# Fitting a Minibinder to a Nonpolar Site with Charged Edges

The site examined here, on a putative transglycosylase from a viral metagenome, posed a problem of mixed chemistry. Leucines and aromatic side chains lay between a cluster of arginines and several acidic residues, so a helical minibinder had to cover a nonpolar surface while meeting charges of both signs. All structures and outcomes described here were computed rather than measured.

Target sequence: MLLTKRQKIIQAKIKKVAKLFDIDPQWAVAIAMTESSLGEKQLSPTGCRGVFQMSSIAMKDLLQEMEKQDDDLIDIACGVGFLRLLLRRWKTVDEATLRFCNPKDRDFYLKRVQNYMESLNKGE

Starting binder sequence: MLISEYLSEEEGDKIDDELIDAVFDLKDKGASAKEIKKEMKKIVEKYVDNPKVAKFVYKFTVNMFSRAIR

Backbone model:
């Protein structure tokens, strides 16, 4: 998988946070690739921004409470934290993936995440 | 402010487990995002006495669930 310099930076941050939360780093990166191509999609149709497409208003409120935190780090922490909750509740990566968001085509979304995970596991 | 200074890992897990069950139950019943957020706030306030900590935990929780509840 060919990643830009910025995508590699975001990937590294995701892997670090995933290890902290005891979440498979490949899964967390695959979710982020599916949601935002690791930050390459700066604007979404819903007006959400960032790696996991979180609300810009909610992000601003969070930053006010946490002082000057890294915006990418906050988005990553929220996304990986949610993956941890989903995995604990639903027990498998596939079932957790299906509940991360509300895609129009759940089977397609799941397959995209699985394909990214396979690519990441093959190394390149 | 570090939430870990006010909540143990066990307390955080208990809050999170109640939140995820309530959110997905309400979602399955067709509740609106507004209704779900109201229940999330109620659950957080049940476990967190300090109003400043509760407000922060609630906002972080809304962010975590944002993709699933809209």
């Amino acid at each position: 998988m060919l990643l830009t310099k910025r995508q590699k930076i975001i990937q590294a941050k995701i892997k670090k946070v995933a290890k902290l939360f005891d979440i498979d780093p490949q899964w967390a990166v695959a979710i982020a690739m599916t949601e935002s191509s690791l930050g390459e999609k700066q604007l979404s149709p819903t007006g959400c921004r960032g790696v996991f497409q979180m609300s810009s208003i909610a992000m601003k409120d969070l930053l006010q409470e946490m002082e000057k935190q890294d915006d990418d780090l906050i988005d990553i922490a929220c996304g990986v934290g949610f993956l941890r909750l989903l995995l604990r509740r639903w027990k498998t990566v596939d079932e957790a993936t299906l509940r991360f968001c509300n895609p129009k085509d759940r089977d397609f979304y799941l397959k995209r995440v699985q394909n990214y995970m396979e690519s990441l596991n093959k190394g390149e | 402010m570090l939430i870990s200074e006010y909540l143990s890992e066990e307390e955080g897990d208990k809050i999170d487990d109640e939140l995820i069950d309530a959110v997905f139950d309400l979602k399955d019943k067709g509740a609106s995002a507004k209704e779900i957020k109201k229940e999330m706030k109620k659950i957080v306030e049940k476990y967190v006495d300090n109003p400043k900590v509760a407000k922060f935990v609630y906002k972080f929780t809304v962010n975590m669930f944002s993709r699933a509840i809209r």

Each variant was made from, and compared with, the best design up to that point, called the parent sequence. All edited residues belonged to the binder.

## 1. Phe65Trp + Ala68Met

In binder helix 4, Phe65 had rested against target Phe82 and Leu85, while Ala68 had touched the same phenylalanine and made a backbone hydrogen bond to target Asn102. Put simply, Phe65Trp + Ala68Met was predicted to make the binder stick less tightly, and the parent sequence stayed. The variant could not be placed reliably on the target. Enlarging two neighbours of one ring may have crowded it.

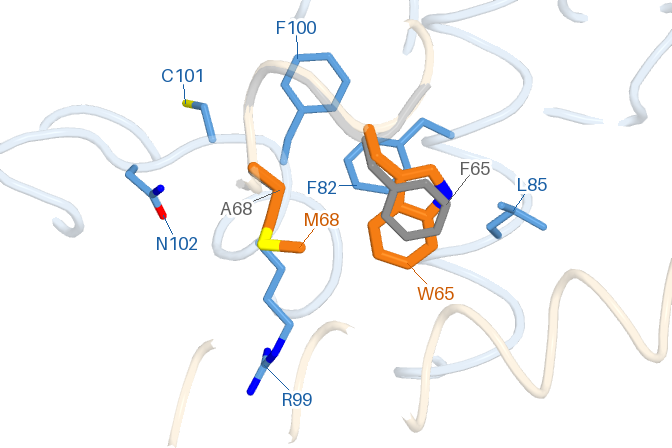
Phe65Trp + Ala68Met laid onto the parent pose near target Phe82, Leu85 and Asn102, with old side chains gray, new ones orange and target residues blue. These views use one predicted model apiece and draw its polar contacts as dashes; some don't hold up in repeat predictions, and the text doesn't count them.

## 2. Asp13Arg + Asp17Thr + Arg70Lys

In binder helix 2, Asp13 had formed salt bridges with target Arg84 and Arg88, and Asp17 with the latter. The backbone of Arg70, in the terminal loop, had hydrogen-bonded to target Asn102. With these edits, predicted binding weakened, and they were dropped. No dependable pose emerged. Reversing one negative charge and removing another beside the arginines was a plausible cause.

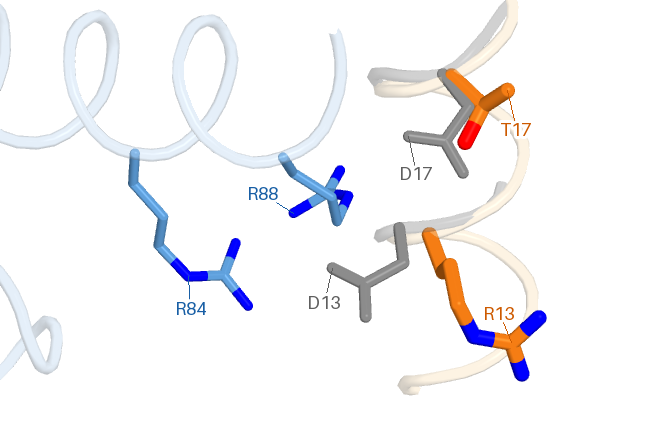
Asp13Arg and Asp17Thr laid onto the parent pose beside target Arg84 and Arg88.

## 3. Phe24Met + Phe60Leu

Phe24 in helix 2 had nestled among target Phe82, Leu86, Trp90 and Arg99, and Phe60 in helix 4 had met target Leu62 and Cys78. One would expect this variant to bind more weakly than the parent sequence, which was retained. Its placement was uncertain, but aliphatic side chains may have filled these surfaces less well than flat, rigid rings.

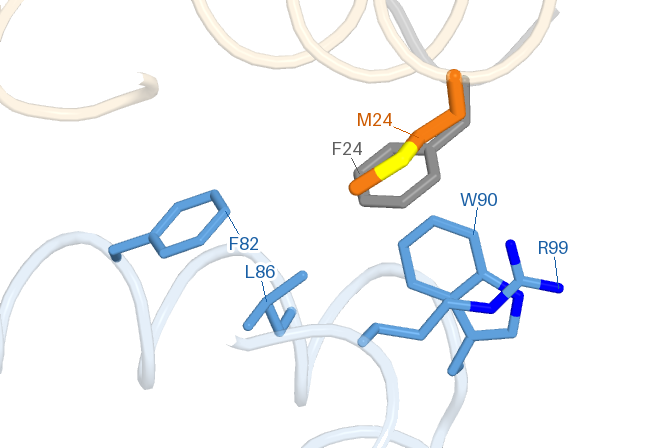
Phe24Met with target Phe82, Leu86, Trp90 and Arg99.

## 4. Phe56Lys

Phe56 in helix 4 had lain against target Leu62, Glu65 and Met66. For Phe56Lys, expected binding was on par with that of the parent sequence, and the edit was not adopted. The lysine only grazed target Gln64 in a shifted pose. Contacts lost elsewhere, including the salt bridge from binder Asp13 to target Arg84, were perhaps offset as the binder's N-terminus reached target Lys60, Asp61 and Gln64.

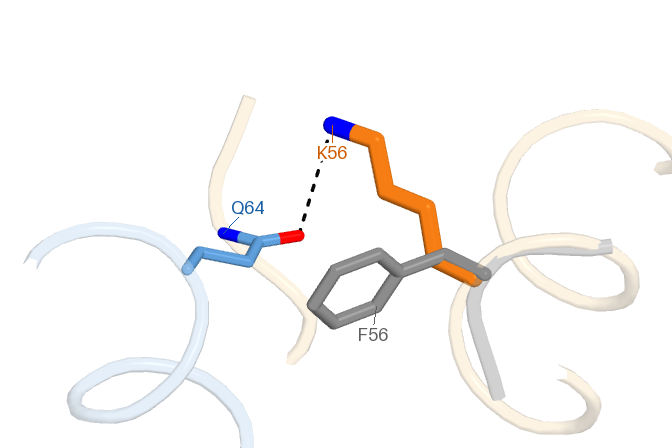
Phe56Lys near target Gln64, with the parent binder laid onto the new pose.

## 5. Asp16Gly

Asp16 in helix 2 had pressed against target Leu85. Under Asp16Gly, predicted affinity moved upward, and the variant became the parent sequence. Glycine scarcely reached the leucine, and contacts with target Asn102, Met54 and Cys78 disappeared elsewhere, so the contacts alone did not explain the gain. Removing a carboxylate from beside a nonpolar side chain may have spared the cost of stripping away its water.

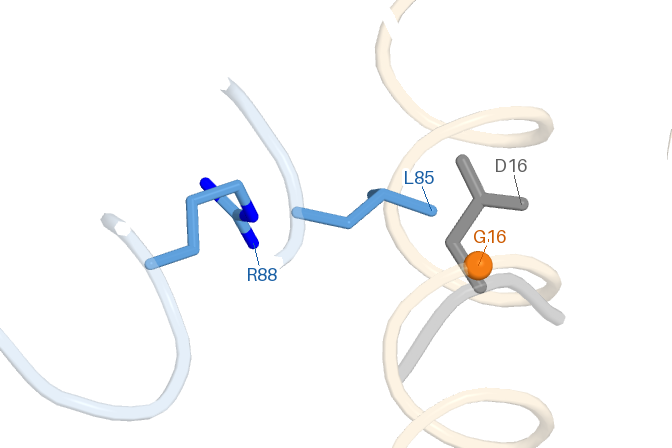
Asp16Gly beside target Leu85 and Arg88.

## 6. Asp13Asn

Asp13 had paired with target Arg84 and Arg88. In short, Asp13Asn left the modelled binder sticking much as before, and the parent sequence was unchanged. The pose moved, with the asparagine hydrogen-bonding to target Arg84 and still lying against Arg88. A neutral polar group apparently sufficed here, perhaps because other acidic residues remained along helix 2.

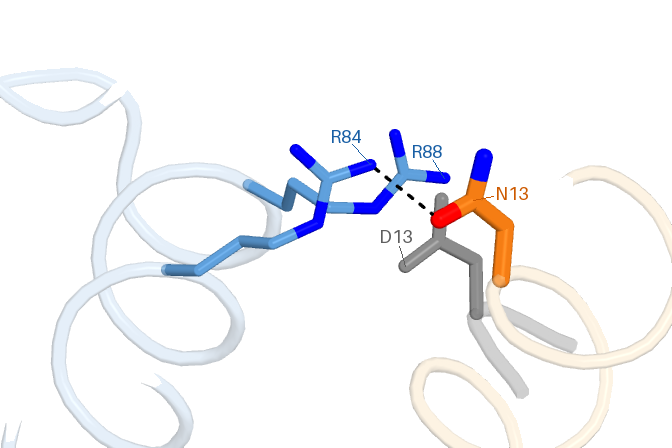
Asp13Asn with target Arg84 and Arg88.

## 7. Phe65Ile

Phe65 had contacted target Phe82 and Leu85. With Phe65Ile, computed binding held steady, and the edit was not carried forward. Isoleucine kept both partners, while a shift in pose rearranged the packing of binder Ile20 and brought binder Met64 onto target Cys78. A nonpolar side chain seemed adequate at this position without being aromatic.

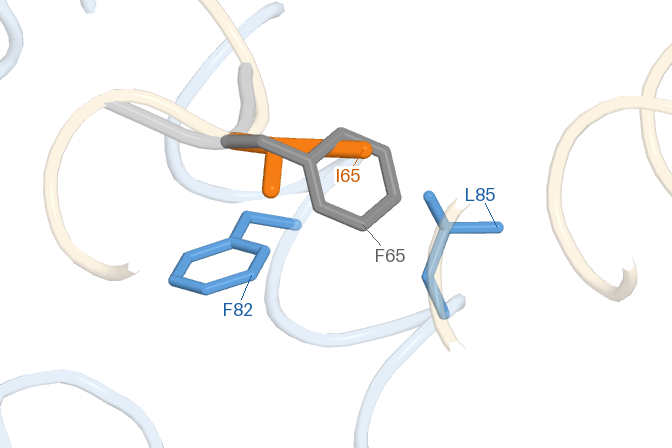
Phe65Ile against target Phe82 and Leu85.

## 8. Ile20Thr + Thr61Tyr + Arg67Lys

Ile20 in helix 2 had touched target Leu85, Leu86, Arg89 and Trp90. In helix 4, Thr61 had lacked a steady partner, while Arg67 had formed a salt bridge with target Glu35 amid Gln53, Met54, Phe100 and Cys101. One would expect this variant to bind more tightly than the parent sequence, and all three edits were carried forward.

In the altered pose, Thr20 retained target Arg89 and Trp90, and Tyr61 brushed target Leu85. Lys67 preserved the salt bridge and added a hydrogen bond to the backbone of target Gln53. That bond may have helped, although no single edit could be credited.

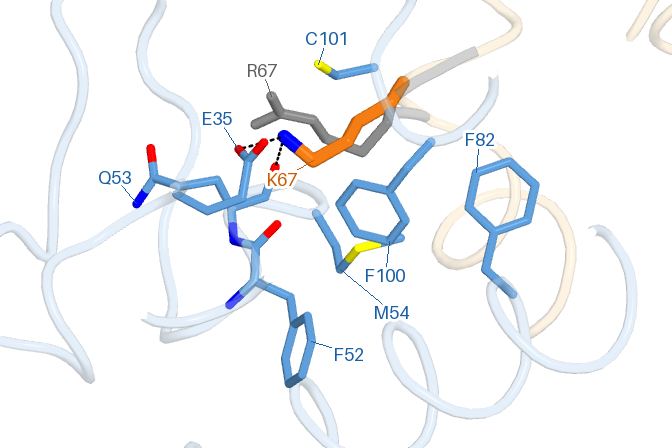
Arg67Lys among target Glu35, Gln53, Met54, Phe100 and Cys101.

## 9. Gly16Lys

Gly16 had made only glancing contact with target Leu85. For Gly16Lys, expected binding was far weaker than that of the parent sequence, so glycine stayed. The lysine lay on the leucine but brought its positive charge close to target Arg84. The pose shifted, and binder Asp13 lost its salt bridges to target Arg84 and Arg88. Repulsion probably contributed, and since glycine had also outperformed aspartate, the position seemed ill-suited to bulk or to either charge.

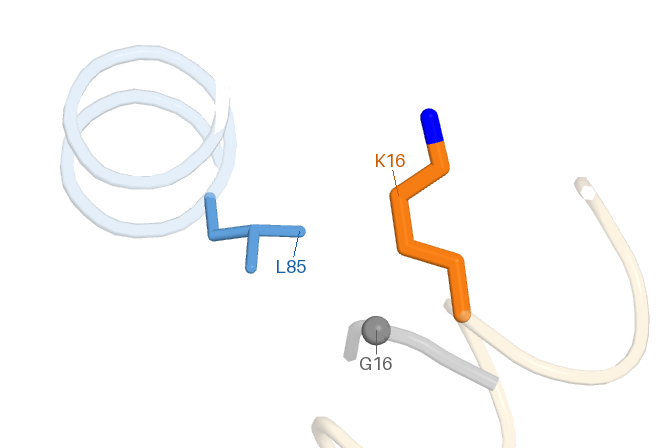
Gly16Lys beside target Leu85.

## 10. Phe24Asn + Arg70His

Phe24 had occupied the patch formed by target Phe82, Leu86, Trp90 and Arg99, and Arg70 by now rested on target Cys48. Under Phe24Asn + Arg70His, predicted affinity moved sharply downward, and the pair was discarded. No trustworthy pose was found. A small amide would cover that largely nonpolar patch poorly, though a contribution from the histidine could not be excluded.

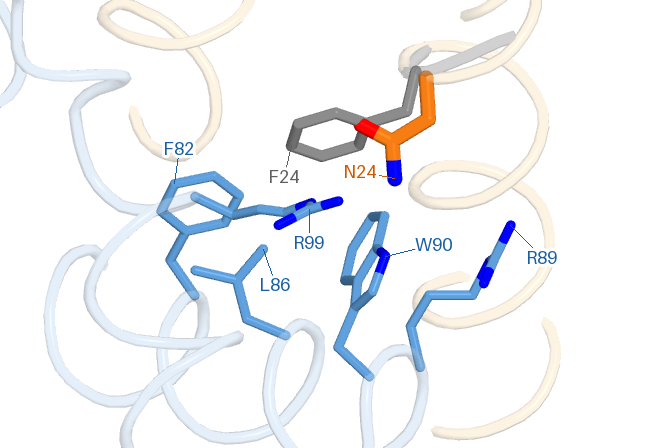
Phe24Asn laid onto the parent pose near target Phe82, Leu86, Trp90 and Arg99.

## 11. Phe24Tyr + Phe60Trp + Lys67Phe

Phe24 had sat in the same patch, Phe60 had touched target Cys78, and Lys67 had bonded to target Glu35 and Gln53. Put simply, these edits were predicted to leave the binder sticking about as tightly, and the parent sequence stood.

Tyr24 kept target Leu86 and Trp90 and hydrogen-bonded to the backbone of target Arg99. Trp60 covered target Ala77 and Cys78, and Phe67 met target Cys48, Gln53 and Cys101. The pose also moved, bringing the binder's N-terminus onto target Leu73, Ile74 and Ala77. These gains may have balanced the lost salt bridge.

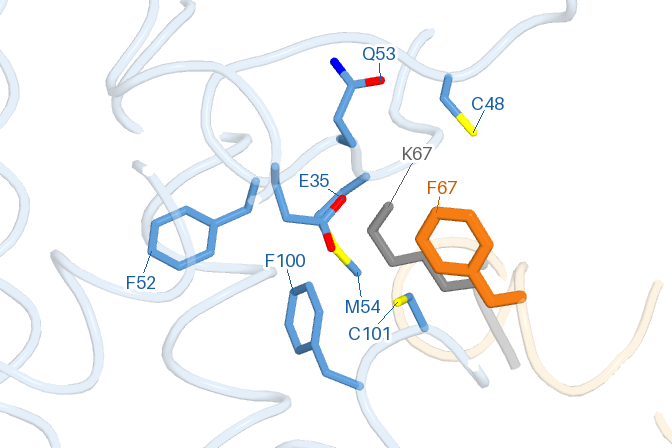
Lys67Phe among target Glu35, Cys48, Gln53 and Cys101.

## 12. Met64Asn + Phe65Lys

Met64 in helix 4 had stretched over target Cys78, Gly81 and Phe82, and Phe65 over target Phe82 and Leu85. With these edits, modelled binding weakened greatly, and neither was kept. The binding geometry was left unresolved. A likely explanation was that an amide and a charged amine would give up water on this nonpolar surface without finding partners to replace it.

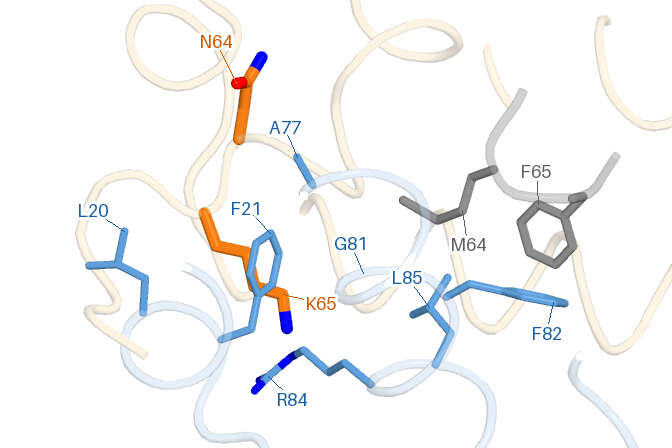
Met64Asn + Phe65Lys laid onto the parent pose near target Gly81, Phe82, Arg84 and Leu85.

## 13. Leu2Asn + Asp13Asn + Ser66Thr

Leu2 in helix 1 had skimmed target Ala77, Asp13 had paired with target Arg84 and Arg88, and Ser66 in helix 4 had hydrogen-bonded to the backbone of target Met54. One would expect this variant to bind more weakly than the parent sequence, and it was set aside. Asn2 found no stable partner, Asn13 held only a hydrogen bond to target Arg84, and Thr66 kept the serine's bond. Since Asp13Asn alone had been tolerated in an earlier parent sequence, the cause remained unclear.

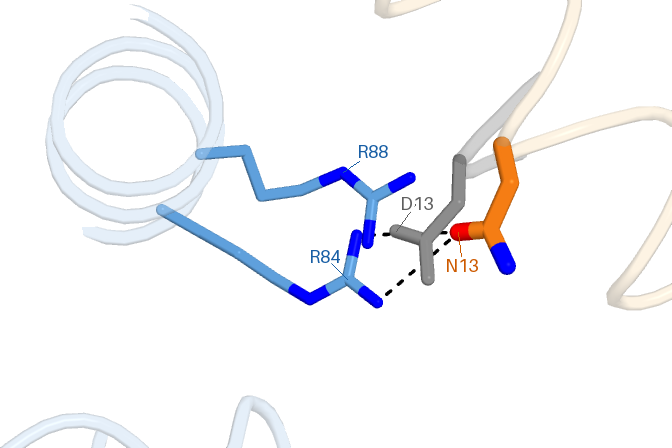
Asp13Asn facing target Arg84 and Arg88.

## 14. Thr20Leu + Met64Val

Thr20 had touched target Arg89 and Trp90, and Met64 had covered target Cys78, Gly81 and Phe82. For this variant, expected binding was weaker than that of the parent sequence, which remained in place. Leucine added contacts with target Leu85 and Leu86, whereas valine no longer reached target Gly81. The short, branched valine may have suited both surface and helix less well, but the edits were not tested separately.

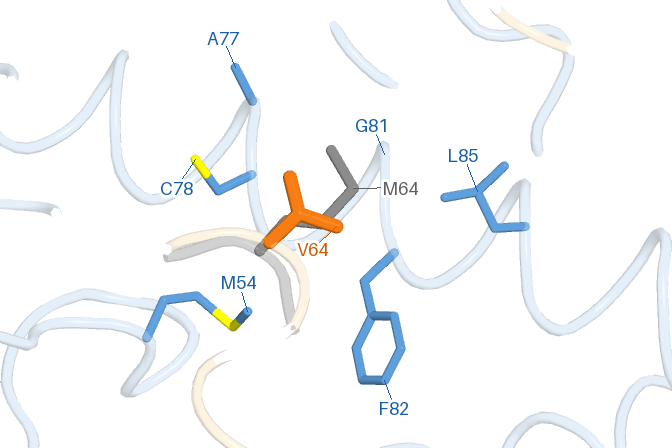
Met64Val near target Cys78, Gly81 and Phe82.

## 15. Asp13Asn + Phe24Tyr + Phe56Trp

Asp13 had bridged target Arg84 and Arg88, Phe24 had lain among target Phe82, Leu86, Trp90 and Arg99, and Phe56 had touched target Met66. Under these edits, computed affinity moved downward, and none was retained. Asn13 traded the salt bridges for a hydrogen bond to target Arg84, Tyr24 kept only target Leu86 and Trp90, and Trp56 turned to target Leu62. Together, the losses perhaps outweighed a new salt bridge from binder Asp25 to target Arg89.

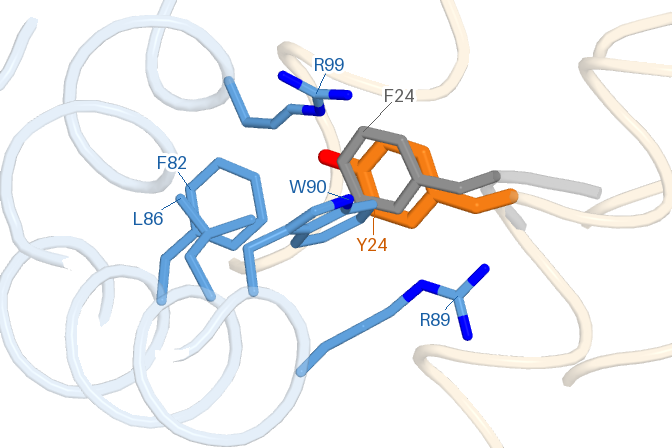
Phe24Tyr with target Phe82, Leu86, Trp90 and Arg99.

## 16. Met1Leu + Asn63Met

The N-terminal Met1 had lightly touched target Met66, Glu67 and Gln69, and Asn63 in helix 4 had rested on target Cys78. Put simply, Met1Leu + Asn63Met was predicted to make the binder stick more tightly, and both edits were kept.

Leu1 merely brushed target Val17, Leu20, Phe21 and Leu73, whereas Met63 settled among target Met54, Ala58, Met59, Ile74, Asp75 and Cys78. Binder Leu2, Lys59 and Phe60 also gained contacts with target Met66, Asp61 and Leu62, respectively. Filling a largely nonpolar pocket with a flexible side chain offered a plausible explanation, though neither edit was tested alone.

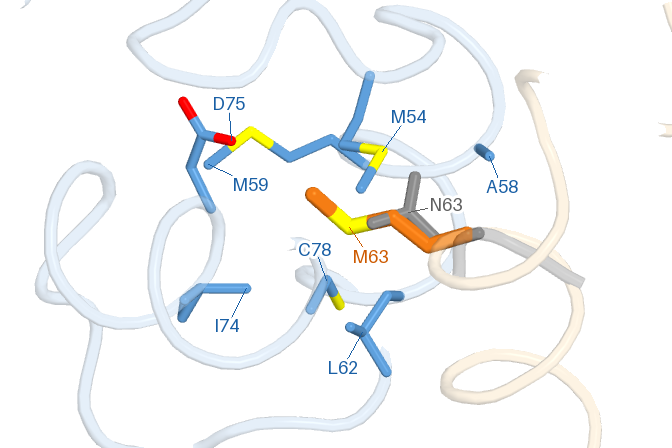
Asn63Met among target Met54, Ala58, Met59, Ile74, Asp75 and Cys78.

## The resulting design and the preferences of the site

Variant 16 was the best overall, with a confidently modelled interface and far stronger predicted binding than the starting design. It carried Met1Leu + Asp16Gly + Ile20Thr + Thr61Tyr + Asn63Met + Arg67Lys.

Final binder sequence: LLISEYLSEEEGDKIGDELTDAVFDLKDKGASAKEIKKEMKKIVEKYVDNPKVAKFVYKFYVMMFSKAIR

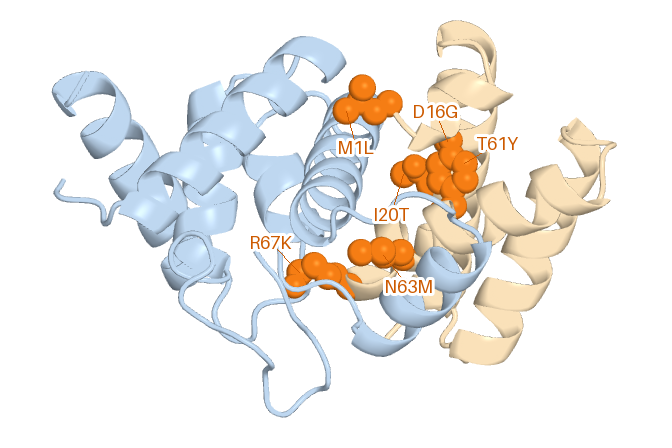
The final complex, with the target pale blue, the binder pale orange and side chains that differ from the start as orange spheres.

The predictions favored a nonpolar centre on binder helix 4, with Met63 in the pocket around target Met54 and Ile74, and binder Phe60, Met64 and Phe65 spread over target Leu62, Cys78, Phe82 and Leu85. Isoleucine also served at position 65. On helix 2, they favored an aromatic ring at position 24, facing target Leu86 and Trp90, and glycine at position 16.

At the edges, the favored design matched the target's charges. Binder Glu9, Asp13, Asp17 and Asp21 faced target Arg84, Arg88 and Arg89, binder Lys55 and Lys59 paired with target Glu65, and binder Lys67 with target Glu35, although individual salt bridges appeared replaceable. The predictions disfavored positive charge near the target's arginines and, on the evidence of combined edits only, small polar or charged residues at binder positions 24, 64 and 65, or added bulk at both 65 and 68.